Engineer: The target is the CPXCG motif-containing cysteine-rich protein from Planctomycetia.

Target sequence: MGDEKTFDTDGMYVCDHCGEEIVIPLDPMAGSHQDYVEDCPVCCHPSVIHVDWDDETARVWAESEQDRY

Starting minibinder: HHRLQLILAEIRRNIRRMVRILMGAKSLSKSEFIELMRLHREASLLQREFERAAAKEKYVSAEIRRKGHRNRYLIDLAWKRIIKLAQ

Modelled complex:
């Protein structure tokens, strides 16, 4: 099974502000846990994007920057 | 189809080794840099071989094509990381 899997290269999150599904490129080499801010390409509101890697599989989600703290 | 799968598997092994060294790295030791250069060159040559072999096939499944595209992306990304960390 593992001999046929490769690293996920695309992930998807739902923008907390406008509800659009956003596809993003992934970088497994940036660390097993990543978070960063990107503006939604549809509504331009910032989201905190989280990426967690379990071997070759990425879990991706977002939260509003306003909801931090 | 069998040859393509074998080439993909070899590329995957090179990529996994590169990711293991590069994941979260802030700097590279001399030995890590040398190993990464070797792995990247080997993966790049294998990727060219894969692309040539795939171009000769009448039918190539969508899954094999997707793996080929993912491998090219990851090989290029690894190169960018190697260069960034070497400077």
């Amino acid at each position: 099974m593992g001999d046929e899997k490769t690293f996920d290269t695309d992930g998807m999150y739902v923008c907390d502000h406008c509800g659009e599904e956003i596809v993003i490129p992934l970088d497994p080499m940036a660390g097993s846990h990543q978070d960063y801010v990107e503006d939604c390409p549809v509504c331009c509101h910032p989201s905190v994007i989280h990426v967690d890697w379990d071997d070759e599989t990425a879990r991706v989600w977002a939260e509003s920057e306003q909801d931090r703290y | 189809h069998h040859r393509l799968q074998l080439i993909l598997a070899e590329i995957r092994r090179n990529i996994r080794r590169m990711v293991r060294i590069l994941m979260g790295a802030k700097s590279l030791s001399k030995s890590e840099f040398i190993e990464l250069m070797r792995l990247h060159r080997e993966a790049s040559l294998l990727q060219r071989e894969f692309e040539r072999a795939a171009a000769k096939e009448k039918y190539v499944s969508a899954e094999i094509r997707r793996k080929g595209h993912r491998n090219r992306y990851l090989i290029d990304l690894a190169w960018k990381r190697i260069i960034k960390l070497a400077q």

Analyst: All structures and binding outcomes here are computed predictions, not measurements.

Engineer: Binder L22, in helix 1, rests against target M29. Evaluate L22W: better binder, worse binder, or equivalent?

Analyst: A far worse binder, by prediction. No reliable bound arrangement emerges, perhaps because tryptophan is too bulky to fit beside target M29.

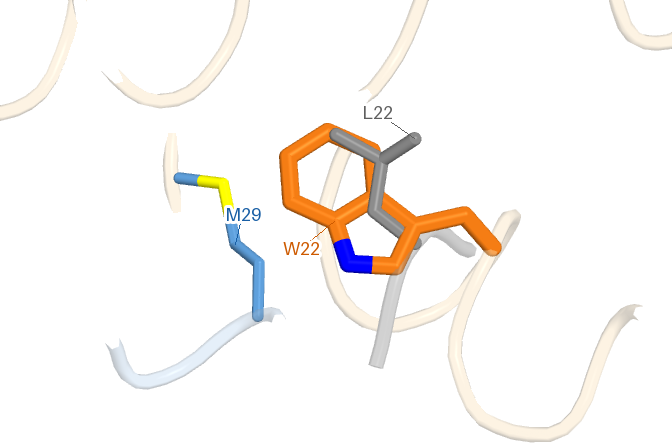
L22W overlaid on the earlier design's pose near target M29, with the old side chain gray, the new one orange and the target blue. Only one of the repeated predictions is pictured each time, with dashes for its possible hydrogen bonds; some don't hold up in repeat predictions, and the text doesn't count them.

Engineer: Binder M23, next along the helix, lies against target G31 and S32. How does M23R look for binding?

Analyst: Promising: predicted binding improves, making this mutant the incumbent, the design to build on. Arginine keeps those contacts, reaches target W53 and hydrogen-bonds to the backbone of target P28 and D55. Its long reach and hydrogen-donating tip probably suit those carbonyls.

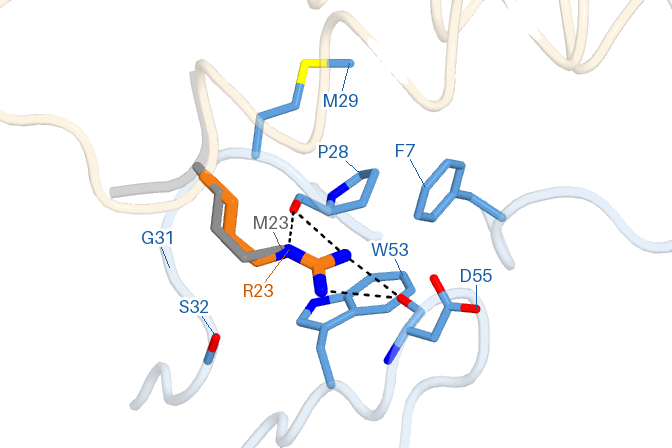
M23R among target P28, G31, S32, W53 and D55.

Engineer: Does R23Q, replacing that link between target P28 and D55, improve binding?

Analyst: No, it makes modelled binding worse. Glutamine holds target P28, G31 and S32 but loses W53 and D55, apparently too short to span the site.

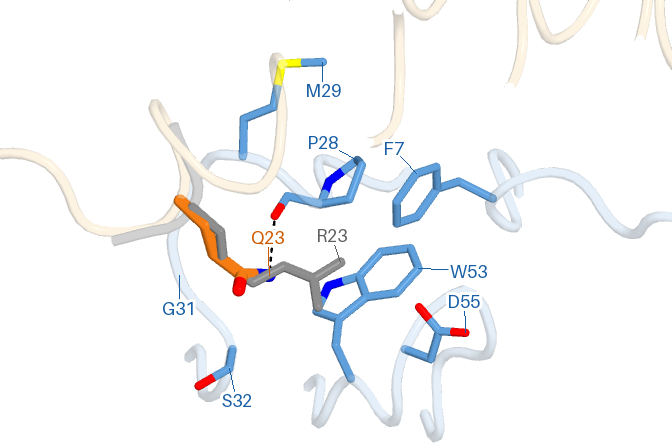
R23Q with target P28, G31, S32, W53 and D55.

Engineer: I'm deciding whether to order R23Y, which swaps the same arginine, beside target W53, for an aromatic. Does it bind better or worse than the incumbent?

Analyst: Worse; predicted binding drops sharply, and the mutant finds no convincing placement. A rigid ring probably cannot follow arginine's path.

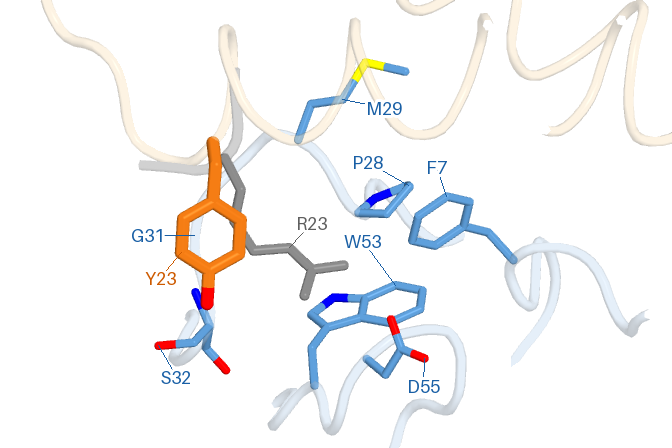
R23Y near target P28, W53 and D55.

Engineer: Binder G24, in a loop, only grazes target M29, A30 and G31, while binder W79, in helix 3, has no lasting contact. Is G24N+W79R likely to make the binder stickier?

Analyst: Yes, it is predicted to be stickier, and both mutations join the incumbent. N24 hydrogen-bonds to target S32, including its backbone, while R79 stays unengaged. Binder R23 gains a backbone bond to target G31. Binder R81 trades its packing and its salt bridge with target D27 for a bond to the backbone of target M29. The loop bonds plausibly help, but neither mutation is tested alone.

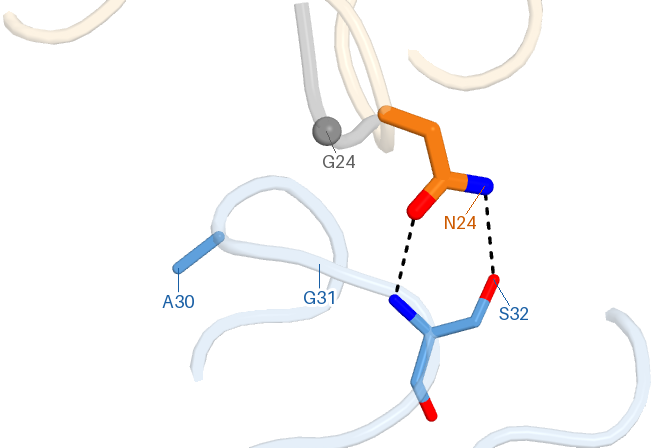
G24N beside target A30, G31 and S32.

Engineer: Binder R23 now bonds to target P28, G31 and D55, and binder I83 has no steady partner. If the incumbent acquires R23M+I83A, which direction would binding move?

Analyst: Steeply downward, the prediction says. Methionine still touches target P28, G31, S32 and W53, but the side-chain hydrogen bonds vanish. That is the likely cause, though A83, also out of contact, could matter indirectly.

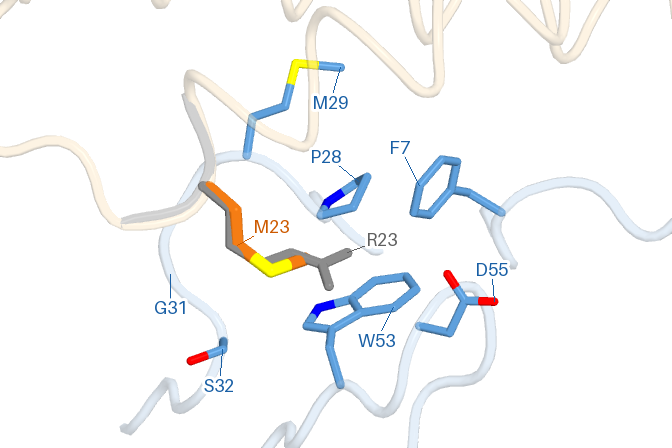
R23M among target P28, G31, S32, W53 and D55.

Engineer: Binder E63, in helix 3, sits near the similarly negative target D3. Is E63Y better, worse, or equivalent?

Analyst: Equivalent in predicted binding, so it is not kept. Tyrosine touches target M1 and hydrogen-bonds to D3, and binder K67 bonds to the backbone of target E4. Contacts with a possibly mobile chain end may be worth little.

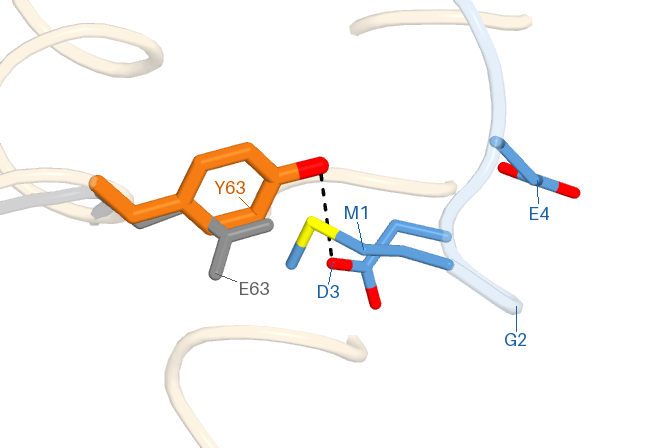
E63Y beside target M1, G2, D3 and E4.

Engineer: Binder L22 touches target M29, and binder L77, in helix 3, touches target D27 and M29. How does L22K+L77T look?

Analyst: Poor; computed binding deteriorates badly. K22 keeps target M29 and bonds to its backbone, but binder T77, V19 and L74 all lose that residue. Stripping hydrophobic cover from the methionine may outweigh the gains, including a restored salt bridge between binder R81 and target D27.

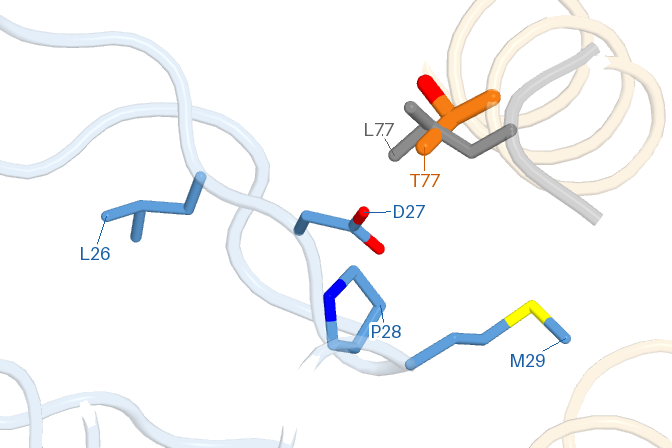
L77T near target L26, D27, P28 and M29.

Engineer: Binder V19, in helix 1, nestles against target F7 and M29. Does V19W improve binding?

Analyst: No, it is expected to weaken it. Tryptophan adds contacts with target P28 and D55, but binder R23 loses its bond to P28 and its packing against target G31 and S32. The ring seems to crowd a more useful neighbor.

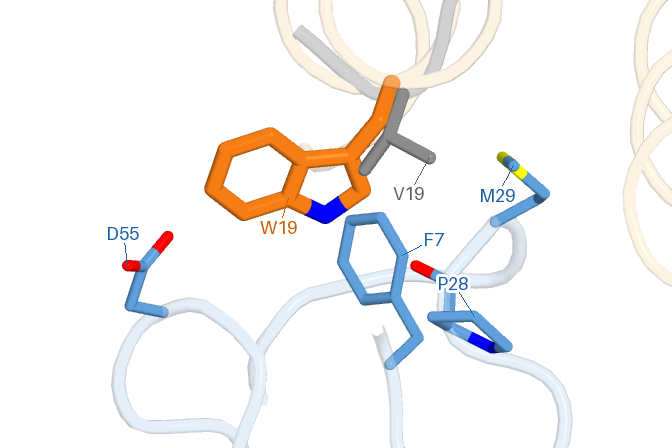
V19W among target F7, P28, M29 and D55.

Engineer: Binder L74, in helix 3, sits among target F7, T9, P28 and M29. If I order L74W, should I expect better or worse binding?

Analyst: Worse; predicted binding plunges, with no trustworthy complex. Leucine probably fills this space already.

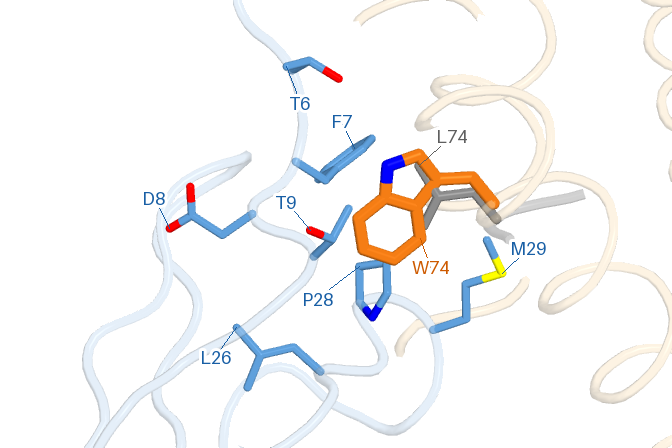
L74W among target F7, T9, P28 and M29.

Engineer: R23H+L77H replaces the arginine bridging target P28 and D55 and the leucine against target D27 and M29. Is it likely to be stickier?

Analyst: No, it is predicted to be far less sticky, with no dependable pose. Histidine lacks arginine's reach, which may contribute, but the two effects cannot be separated.

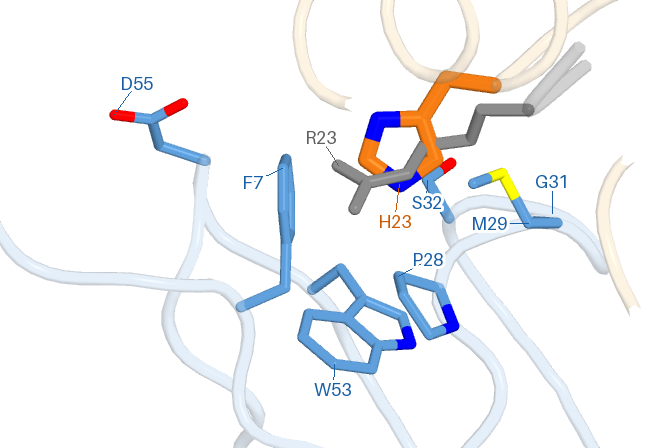
R23H near target P28, W53 and D55.

Engineer: Binder E63 is near target D3, and binder A78, in helix 3, touches target M29. Where would E63Y+A78M move binding?

Analyst: Far downward, by prediction. Y63 bonds to target D3 and M78 touches target M29, but binder L74 loses M29. Since E63Y alone is neutral, the likely culprit is A78M, crowding a spot suited to alanine.

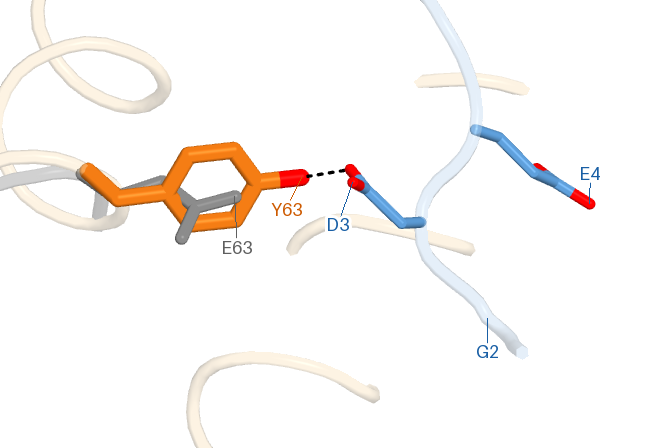
E63Y beside target G2, D3 and E4.

Engineer: Binder N24 hydrogen-bonds to target S32. Evaluate N24R: better, worse, or equivalent?

Analyst: A worse binder, as modelled. R24 finds no stable partner, and binder R23 loses its backbone bond to target G31. This suggests that asparagine helps hold the two loops together.

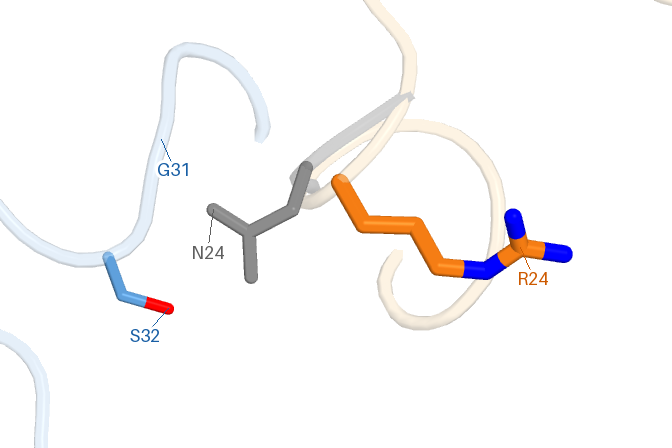
N24R beside target G31 and S32.

Engineer: Binder E63 neighbors target D3, and binder R70, in helix 3, leans on target T6 and T9. How does E63D+R70D look?

Analyst: Unremarkable, with predicted binding about unchanged, so the incumbent stays. D63 makes no steady contact, and D70 hydrogen-bonds to target T9. Binder R12 gains target T6 but loses its bonds to K5 and E56. Gains and losses may cancel.

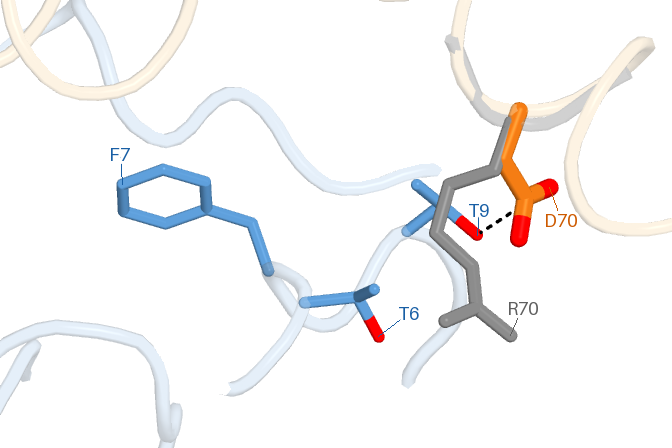
R70D near target T6, F7 and T9.

Engineer: Binder Y73, in helix 3, touches target T9 and bonds to the backbone of target L26. Binder L77 covers target D27 and M29. Does Y73D+L77M improve binding?

Analyst: No, predicted binding is much worse, with no credible pose to inspect. Losing tyrosine's ring and reach while adding negative charge near an acidic target could explain it, though L77M may share the blame.

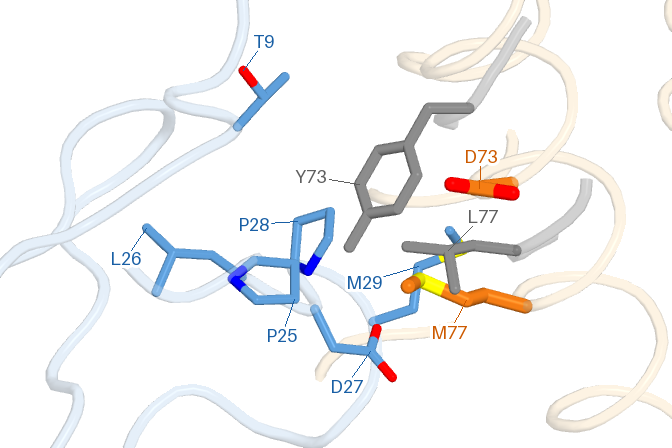
Y73D+L77M with target T9, L26, D27 and M29.

Engineer: Binder R81, in helix 3, bonds to the backbone of target M29. I'm weighing an order for R81H. Does it bind better or worse than the incumbent?

Analyst: Better; predicted binding improves, and this becomes the incumbent. Histidine hydrogen-bonds to target D27 and fits against D27, M29 and A30, while binder R70 now bonds to target T6. The compact ring probably sits more snugly on this loop than flexible arginine does.

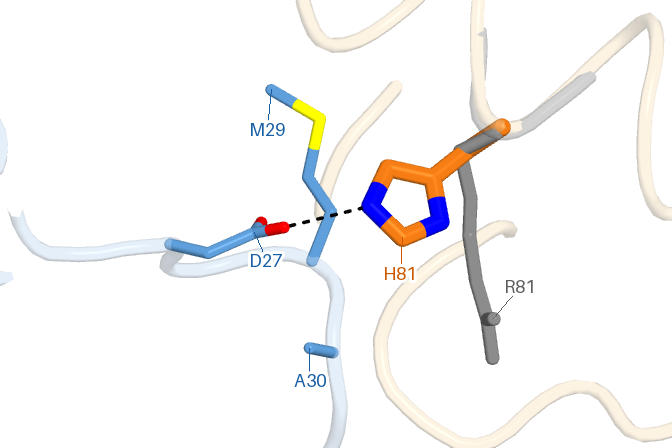
R81H beside target D27, M29 and A30.

Engineer: Binder R12, in helix 1, forms salt bridges with target E4 and E56 and bonds to the backbone of target K5. Binder L77 still touches target D27 and M29. Is R12A+L77F likely to be stickier?

Analyst: No, it is predicted to be far less sticky. A12 merely brushes target E4 and T6. F77 keeps leucine's partners, but binder Y73 loses its bond to target L26, and binder L74 loses target F7. Lost charge pairing and crowding could both contribute.

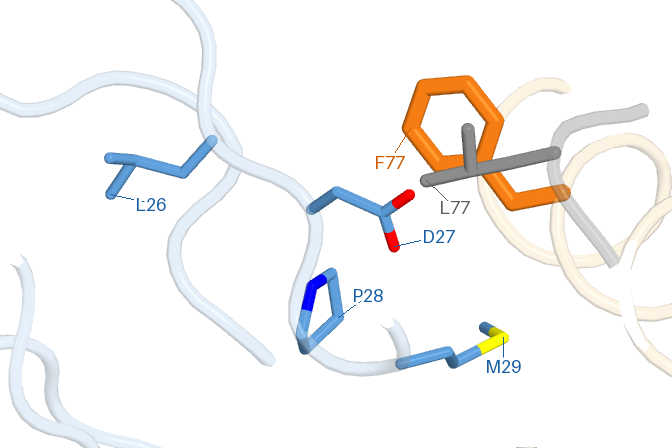
L77F near target L26, D27, P28 and M29.

Engineer: Which design comes out best overall?

Analyst: The one carrying M23R+G24N+W79R+R81H, predicted to bind far better than the start, with a confidently modelled interface.

Final sequence: HHRLQLILAEIRRNIRRMVRILRNAKSLSKSEFIELMRLHREASLLQREFERAAAKEKYVSAEIRRKGHRNRYLIDLARKHIIKLAQ

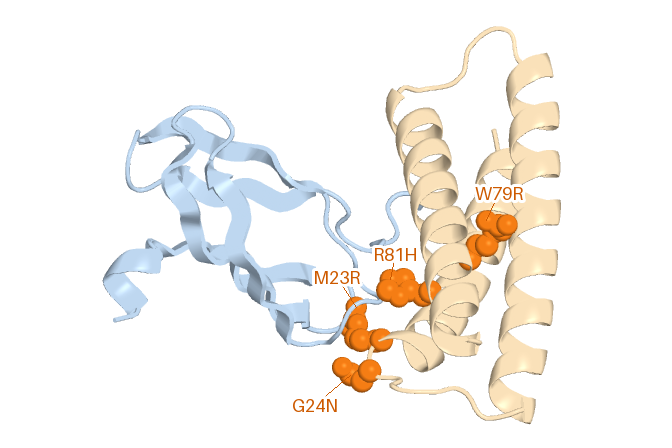
The whole final complex, with the target pale blue, the binder pale orange and side chains that differ from the start as orange spheres.

Engineer: What does this target want from a binder?

Analyst: The predictions favor small to medium hydrophobic side chains around target F7, P28 and M29, supplied by binder I15, V19, L22, L74, L77 and A78. Around that core, they favor well-placed hydrogen bonds: binder R23 reaching the target backbone at P28 and D55, binder N24 meeting target S32, and binder H81 meeting target D27. Binder Y73 bonds to target L26, and binder R12 and R16 pair with the target's acidic residues, though their individual worth is untested.

They disfavor extra bulk at binder positions 19, 22, 74 and 78, and every tested replacement for R23 or N24. Changes to binder L77 also fare badly, but appear only in pairs. Above all, avoid new contacts that cost the packing around target M29 or the bonds of binder R23.